# Substitutions in a nanobody against Alba

Target, the DNA/RNA-binding protein Alba: MAENADVIFVGNKPPMSYVLAIITSLSSGKINEITLKARGQAITTAVDVAEITRNRFIKELQVSKIAIGTTEMPPREGENKSRMVSTMEITLTKQV

Starting nanobody (VHH): EVQLVESGGGLVQAGGSLRLSCVASGIIFRDSVNAWYRQPPGNERDWVATIYKSTTVYADSVKGRFTVSRDNAKNTLYLQMNSLEPEDTATYYCWDFFRKIWGQGTLVTVSS

The predicted pose of the binder on its target:
């Protein structure tokens, strides 16, 4: 968290773990913007995390940017070809 | 009046353990987001751990050594610190997110 204070990579952890990471980062007072980065199935989690944070914890947090894309992933174990995976970045900005 | 009071700090040898407590008055910890922070001498305040209901998150530097917990019946937040290292020396602060309040801090000194 401290190493990439304004970026959170959303993976397989419970959504509340990411929500608490956002709260922690924004509570430092050093940043007022954070970006969730997610691939594939984690995209649903990233949207859930953003909405939980905004609606239940930090009402002044706004979705300031959404970016979508595609990235190439290494082949899965036992496969020869790489696979293309959807990506999403959600930027949340705290405004007074 | 709303107040957080930390206790349990002190001098401990490297490799030792301490348990910090933070007692809340004027607020209820149940369903709040609570955290421990620490400020090493001459440095900025660093995040240590956060708890909300059954979910806990830790800074990489303390993961596996520190455990945050909360006793709602006693309205008390705890930090169990094991395998202490000299770099854990700091004043430790209790934080409540919803009330935006800090405790006064409790000093932990880890000697080599």
């Amino acid at each position: 968290m401290a190493e990439n204070a304004d970026v959170i990579f959303v993976g397989n952890k419970p959504p509340m773990s990411y929500v608490l990471a956002i709260i922690t980062s924004l509570s430092s007072g050093k940043i007022n913007e954070i970006t969730l980065k997610a691939r594939g199935q984690a995209i649903t989690t990233a949207v859930d995390v953003a909405e939980i944070t905004r609606n239940r914890f930090i009402k002044e947090l706004q979705v300031s940017k959404i970016a979508i894309g595609t990235t190439e992933m290494p082949p899965r174990e036992g496969e020869n070809k790489s696979r293309m995976v959807s990506t999403m970045e959600i930027t949340l900005t705290k405004q007074v | 009046e709303v107040q957080l009071v930390e206790s349990g700090g002190g001098l401990v040898q490297a490799g030792g353990s301490l348990r910090l407590s933070c007692v809340a008055s004027g607020i209820i910890f149940r369903d709040s987001v609570n955290a421990w922070y620490r400020q090493p001498p001459g440095n900025e305040r660093d995040w240590v751990a956060t708890i909300y209901k059954s979910t806990t998150v830790y800074a990489d530097s303390v993961k596996g050594r520190f455990t945050v917990s909360r006793d709602n019946a006693k309205n008390t937040l705890y930090l169990q610190m094991n395998s202490l290292e000299p770099e854990d020396t700091a004043t430790y602060y209790c934080w409540d997110f919803f009330r935006k309040i800090w405790g006064q801090g409790t000093l932990v000194t880890v000697s080599s």

The site is mostly helical, formed by target M16, S17, L20, A21, I23, T24, S27, R56 and F57, with K13, K30 and I58 in loops. The nanobody meets it with all three CDRs, while framework W47 lies against target T24 and framework E44 forms a salt bridge with target K30. Numbering is sequential along each chain and follows no antibody scheme.

All structures and binding changes here are computed predictions, not measurements. Each design is built on and compared with the template, the best design so far. Substitutions are always in the nanobody.

## T55I

T55 in CDR2 rests against target M16 and L20. My guess from the model is that T55I weakens binding. Isoleucine touches the same residues, so the contacts do not explain the loss; its extra bulk or missing hydroxyl may matter. The starting design remains the template.

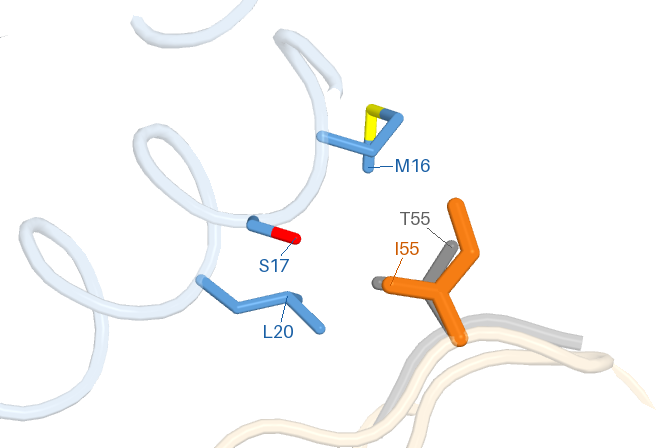
T55I beside target M16, S17 and L20, with the old side chain gray, the new one orange and target residues blue. The close-ups each come from a single predicted structure, whose polar contacts are dashed; the text goes by what most predictions agree on, which may be fewer bonds.

## T50Y

T50 in CDR2 contacts target L20 and hydrogen-bonds to target T24. T50Y is predicted to weaken binding to the target severely. No reliable complex emerges, and the substitution is dropped. A large ring probably cannot fit where threonine offers both a compact shape and a well-placed hydroxyl.

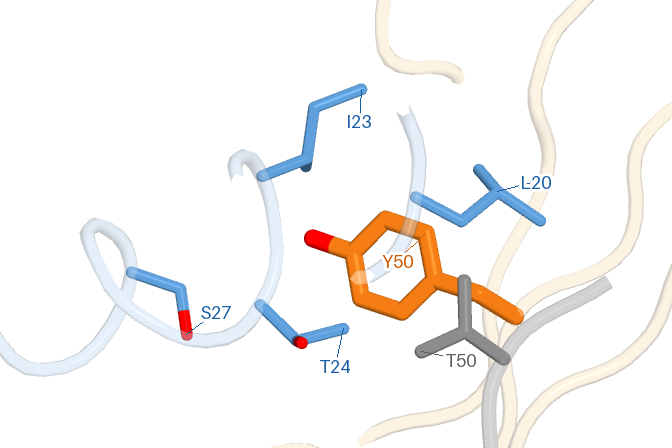
T50Y with target L20, I23, T24 and S27.

## T50V/Y52L/V57I

All three positions are in CDR2 and touch target L20. T50 also bonds to target T24, V57 reaches target S17, and Y52 lies against target M16 and F57 while hydrogen-bonding to R56. Checked in silico, the set looks like a major downgrade and is discarded. The binding pose is uncertain. Losing the T50 hydroxyl or the Y52 ring could be responsible, but the effects cannot be separated.

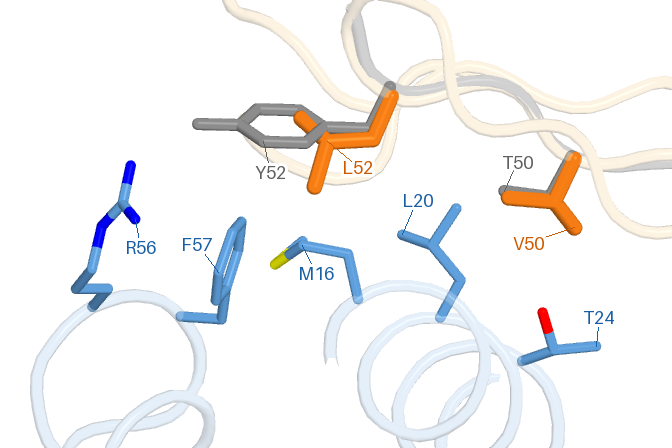
Y52L and T50V laid onto the template's pose, with target M16, L20, T24, R56 and F57.

## V33S/Y52S/K53N

V33 in CDR1 touches target L20 and F57, as does Y52, and K53 holds a positive charge near target R56. I expect from the model that V33S/Y52S/K53N weakens binding greatly. The nanobody finds no clear placement, and the template stands. The serines plausibly leave hydrophobic target surface uncovered, masking any benefit from removing the charge.

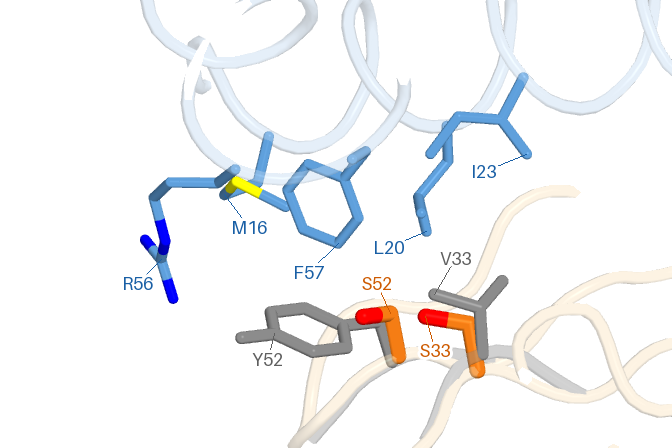
Y52S and V33S overlaid on the template's pose, with target M16, L20, I23, R56 and F57.

## T56A

T56 in CDR2 makes no lasting contact with the target. T56A is predicted to strengthen binding and becomes the template. Alanine only grazes target L20, which hardly explains the gain. A small adjustment of the loop is possible.

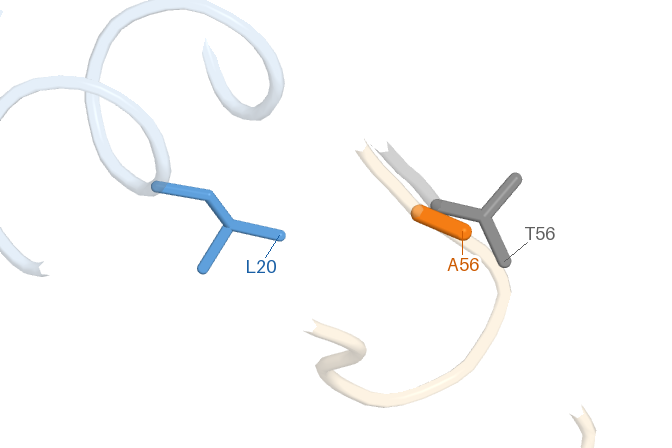
T56A near target L20.

## T50M/Y52D/F97Y

T50 bonds to target T24, Y52 covers target M16, L20 and F57, and F97 in CDR3 meets target I23, F57 and I58. In silico, this combination looks much worse than the template and is set aside. Its pose is unresolved. Methionine gives up the hydroxyl, while aspartate and tyrosine bring polar groups to nonpolar surface; any of these could be costly.

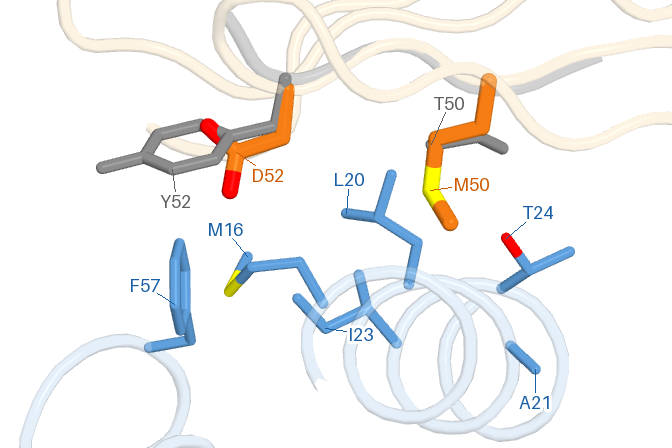
T50M and Y52D placed on the template's pose, with target M16, L20, A21, I23, T24 and F57.

## V33Y/Y52F/T55S

In this template, V33 touches target L20, I23 and F57, Y52 touches target M16, L20 and F57, and T55 touches target M16, S17 and L20. My reading of the prediction is that V33Y/Y52F/T55S weakens binding sharply. There is no dependable pose, and none of it is kept. Crowding by tyrosine at 33 is a plausible cause, though untested alone.

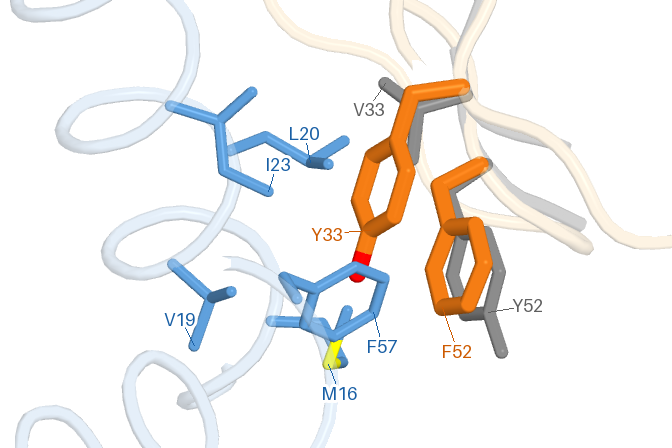
V33Y and Y52F laid onto the template's pose, with target M16, V19, L20, I23 and F57.

## Y52F/F97Y/F98M

Y52, F97 and its CDR3 neighbor F98 all contact target F57, with F97 also reaching target I23 and I58. Y52F/F97Y/F98M greatly weakens computed binding to the target, so the template is unchanged. The model cannot settle on a complex. Even modest changes seem risky together here, perhaps because the added hydroxyl at 97 faces hydrophobic side chains.

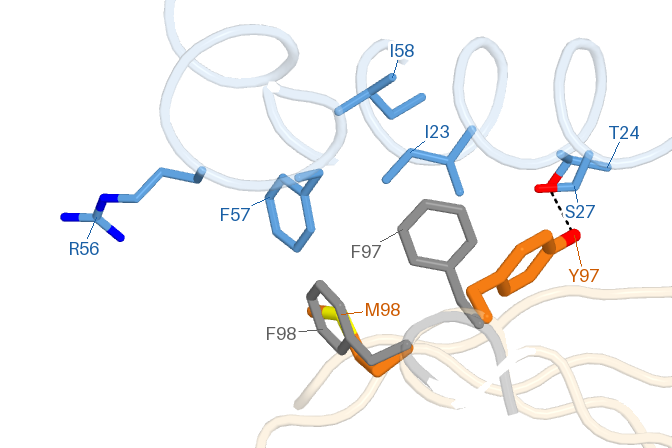
F97Y and F98M with target I23, T24, S27, R56, F57 and I58.

## I28S/S32H/V57I

I28 and S32 in CDR1 have no persistent target contacts, while V57 touches target S17 and L20. Checked in silico, the set looks like an upgrade, and all three substitutions enter the template. I57 keeps valine's contacts and extends to target A21, while S28 and H32 stay off the target. Fuller hydrophobic coverage of the helix is a reasonable explanation, but the CDR1 changes may contribute indirectly.

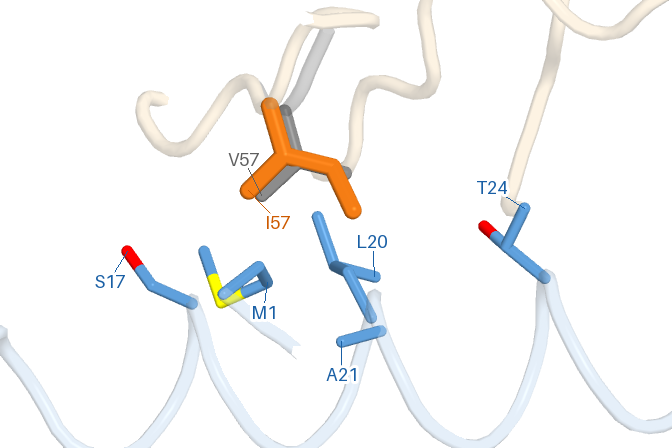
V57I with target M1, S17, L20, A21 and T24.

## T50L/T55G/F97L

T50 bonds to target T24, T55 sits against target M16, S17 and L20, and F97 now touches target I23 and I58. My guess from the model is that T50L/T55G/F97L weakens binding drastically. No trustworthy pose results, and it is dropped. A hydroxyl, a whole side chain and a ring disappear together, so the cause is ambiguous.

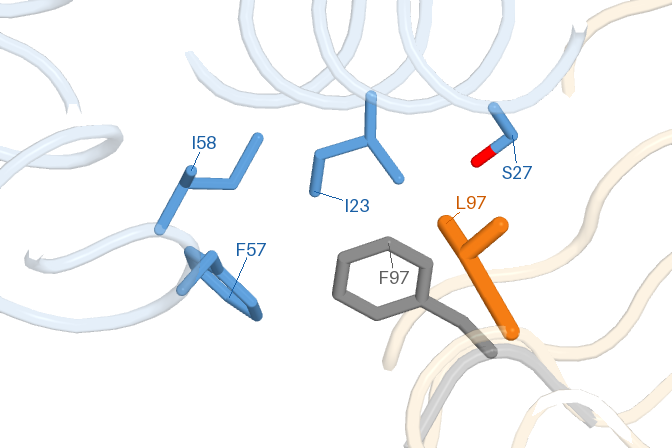
F97L overlaid on the template's pose, with target I23, S27, F57 and I58.

## F29L/K53E/F98N

F29 in CDR1 has no regular target contact, K53 lies near the like-charged target R56, and F98 touches target F57. F29L/K53E/F98N is predicted to strengthen binding to the target and becomes the template. None of the new residues holds a steady contact, so E53 gains no lasting salt bridge. Relief of repulsion with target R56 is a likely contributor, though not isolated. The F98 contact appears dispensable in this combination.

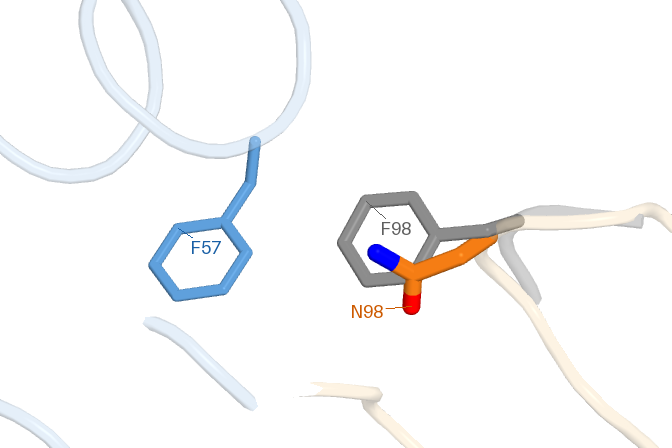
F98N near target F57.

## V33I

V33 lies against target L20, I23 and F57. In silico, V33I looks like a wash. Isoleucine meets the same residues, suggesting room for an extra methyl group but little to gain from it. The template keeps valine.

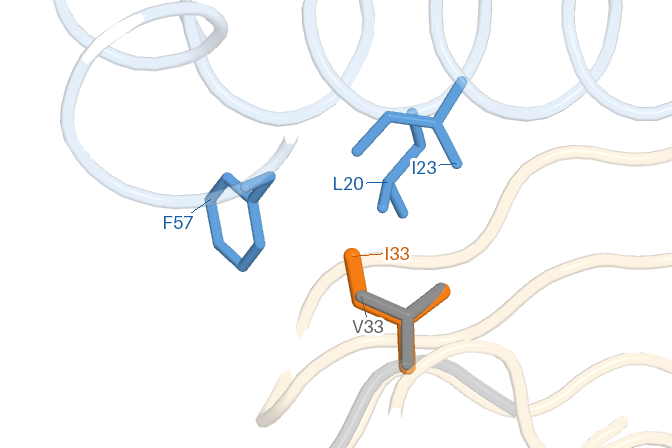
V33I with target L20, I23 and F57.

## A56T

A56 has no consistent target contact in the current template, and A56T restores the starting residue. I expect from the model that binding is essentially unchanged. Threonine also stays clear of the target, so alanine's earlier advantage may depend on the surrounding sequence. A56 is retained.

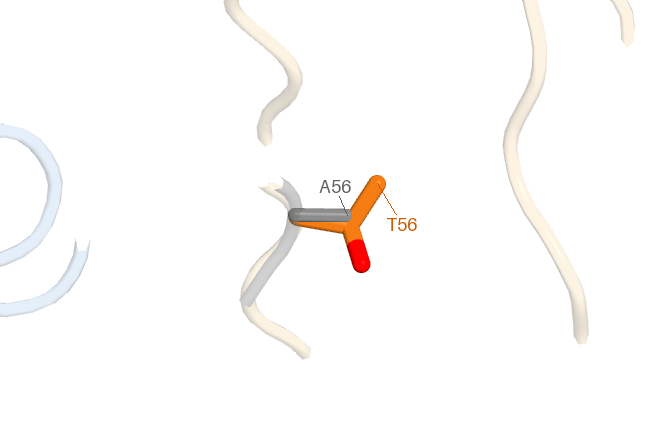
A56T, with no target residue close enough to be drawn.

## Y52N

Y52 covers target M16, L20 and F57 and hydrogen-bonds to target R56. Y52N is predicted to weaken binding to the target severely and is discarded. The pose becomes uncertain. Asparagine can form hydrogen bonds, but it probably lacks the reach and broad face needed to cover this hydrophobic patch.

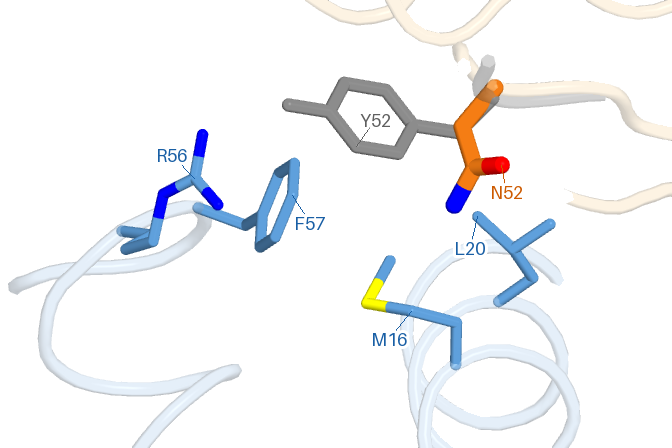
Y52N laid onto the template's pose, with target M16, L20, R56 and F57.

## T50L/Y52F/T55M

T50 and Y52 hydrogen-bond to target T24 and R56 respectively, and T55 touches target M16, S17 and L20. Checked in silico, this set looks like a steep downgrade and is not kept. L50 and F52 still touch those partners, but without hydrogen bonds, and M55 trades target M16 for P14. Nanobody V33 also loses target L20, and I57 loses target S17. The longer side chains may displace the nanobody while polar anchoring is lost.

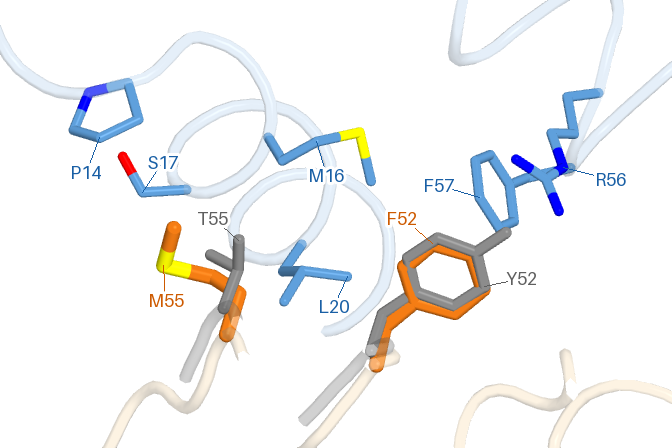
Y52F and T55M with target P14, M16, S17, L20, R56 and F57.

## S54T

S54 in CDR2 has no stable contact with the target. My guess from the model is that S54T leaves binding about the same. Threonine makes no steady contact either, so its added methyl probably has nothing to engage. Serine stays.

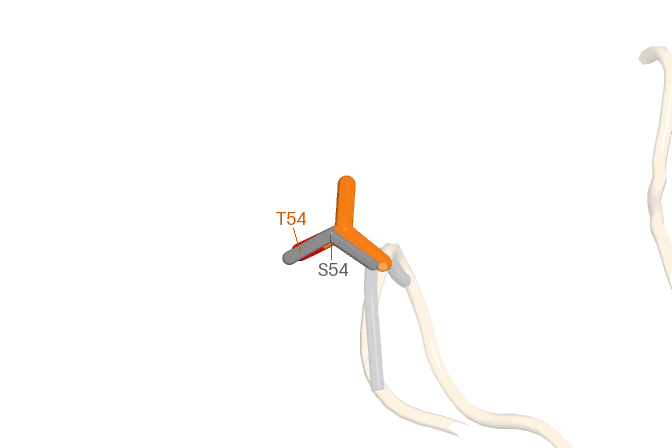
S54T, with no target residue near enough to show.

## Y52H

Y52 sets its ring against target M16, L20 and F57 and bonds to target R56. Y52H leaves predicted binding to the target roughly unchanged, and the template keeps tyrosine. Histidine preserves the ring contacts but loses the hydrogen bond. Elsewhere, nanobody D31 gains a salt bridge with target R56, and F97 regains target F57. Set against Y52N, this suggests that the ring matters more than the bond, although the new contacts may compensate.

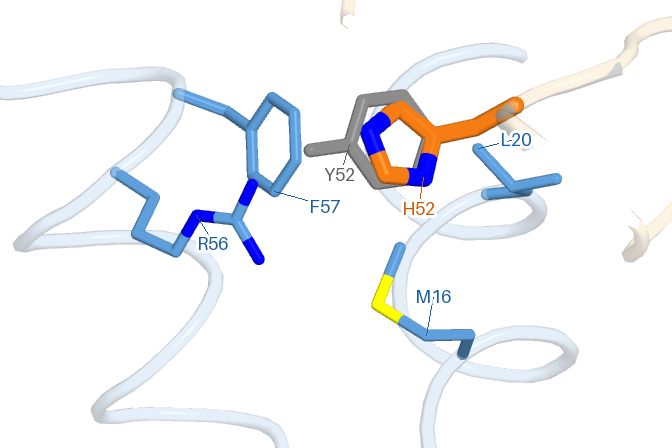
Y52H with target M16, L20, R56 and F57.

## T50V/T55F/I57Q

T50 bonds to target T24, T55 touches target M16, S17 and L20, and I57 spans target S17, L20 and A21. In silico, the combination looks like a large downgrade and is dropped. V50 touches target L20 and T24 without the hydrogen bond, and F55 contacts only target P14 and M16. Q57 bonds to the backbone of target S17 but leaves L20 and A21. That new bond seems a poor exchange for the lost T24 bond and reduced coverage of target L20.

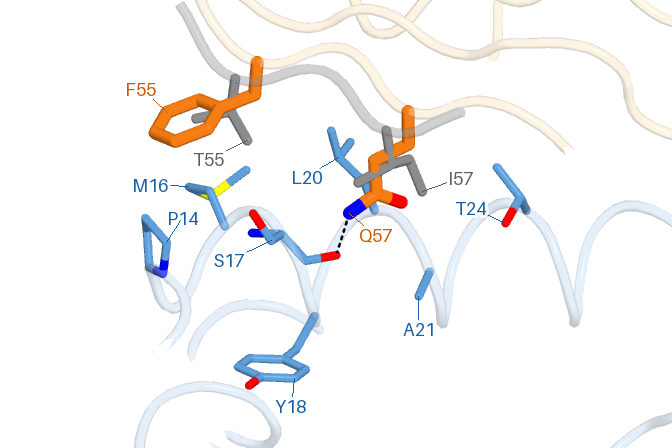
I57Q and T55F with target P14, M16, S17, Y18, L20, A21 and T24.

## The best design and what Alba wants

The best design carries I28S/F29L/S32H/K53E/T56A/V57I/F98N. It is predicted to bind far better than the start, with a confidently modelled interface.

Final nanobody: EVQLVESGGGLVQAGGSLRLSCVASGISLRDHVNAWYRQPPGNERDWVATIYESTAIYADSVKGRFTVSRDNAKNTLYLQMNSLEPEDTATYYCWDFNRKIWGQGTLVTVSS

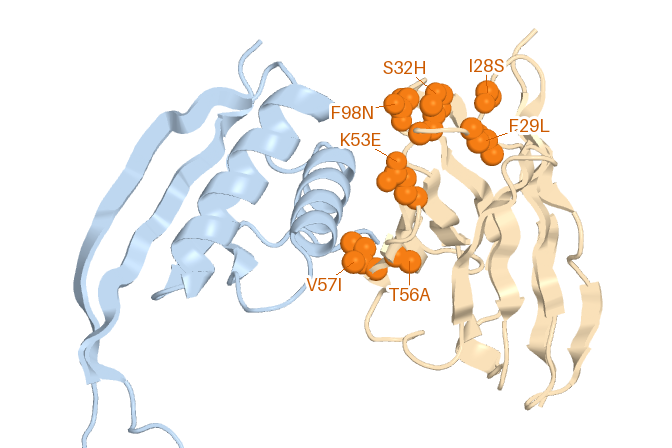
The final complex, with the target pale blue, the nanobody pale orange and side chains that differ from the start as orange spheres.

The predictions favor close coverage of target L20 by nanobody positions 33, 50, 52, 55 and 57. Position 33 takes valine or isoleucine. Position 50 favors threonine bonded to target T24; every design replacing it is predicted to be far worse, though only tyrosine is tested alone. Position 52 favors tyrosine or histidine over target M16, L20 and F57, while phenylalanine appears only in unfavorable combinations and remains unresolved. Threonine suits 55, and isoleucine at 57, part of a favorable set, reaches target A21.

Around this core, the favored designs keep F97 against target I23 and I58, although it is never changed alone. They also keep the untested framework residues W47, against target T24, and E44, paired with target K30. Nanobody K63 sits near the like-charged target K13 and is likewise untested.

The predictions argue against bulk at 50 or 55, small polar residues at 52, replacing several core residues at once and, less certainly, a positive charge facing target R56. They favor preserving the core and making modest changes at its edges.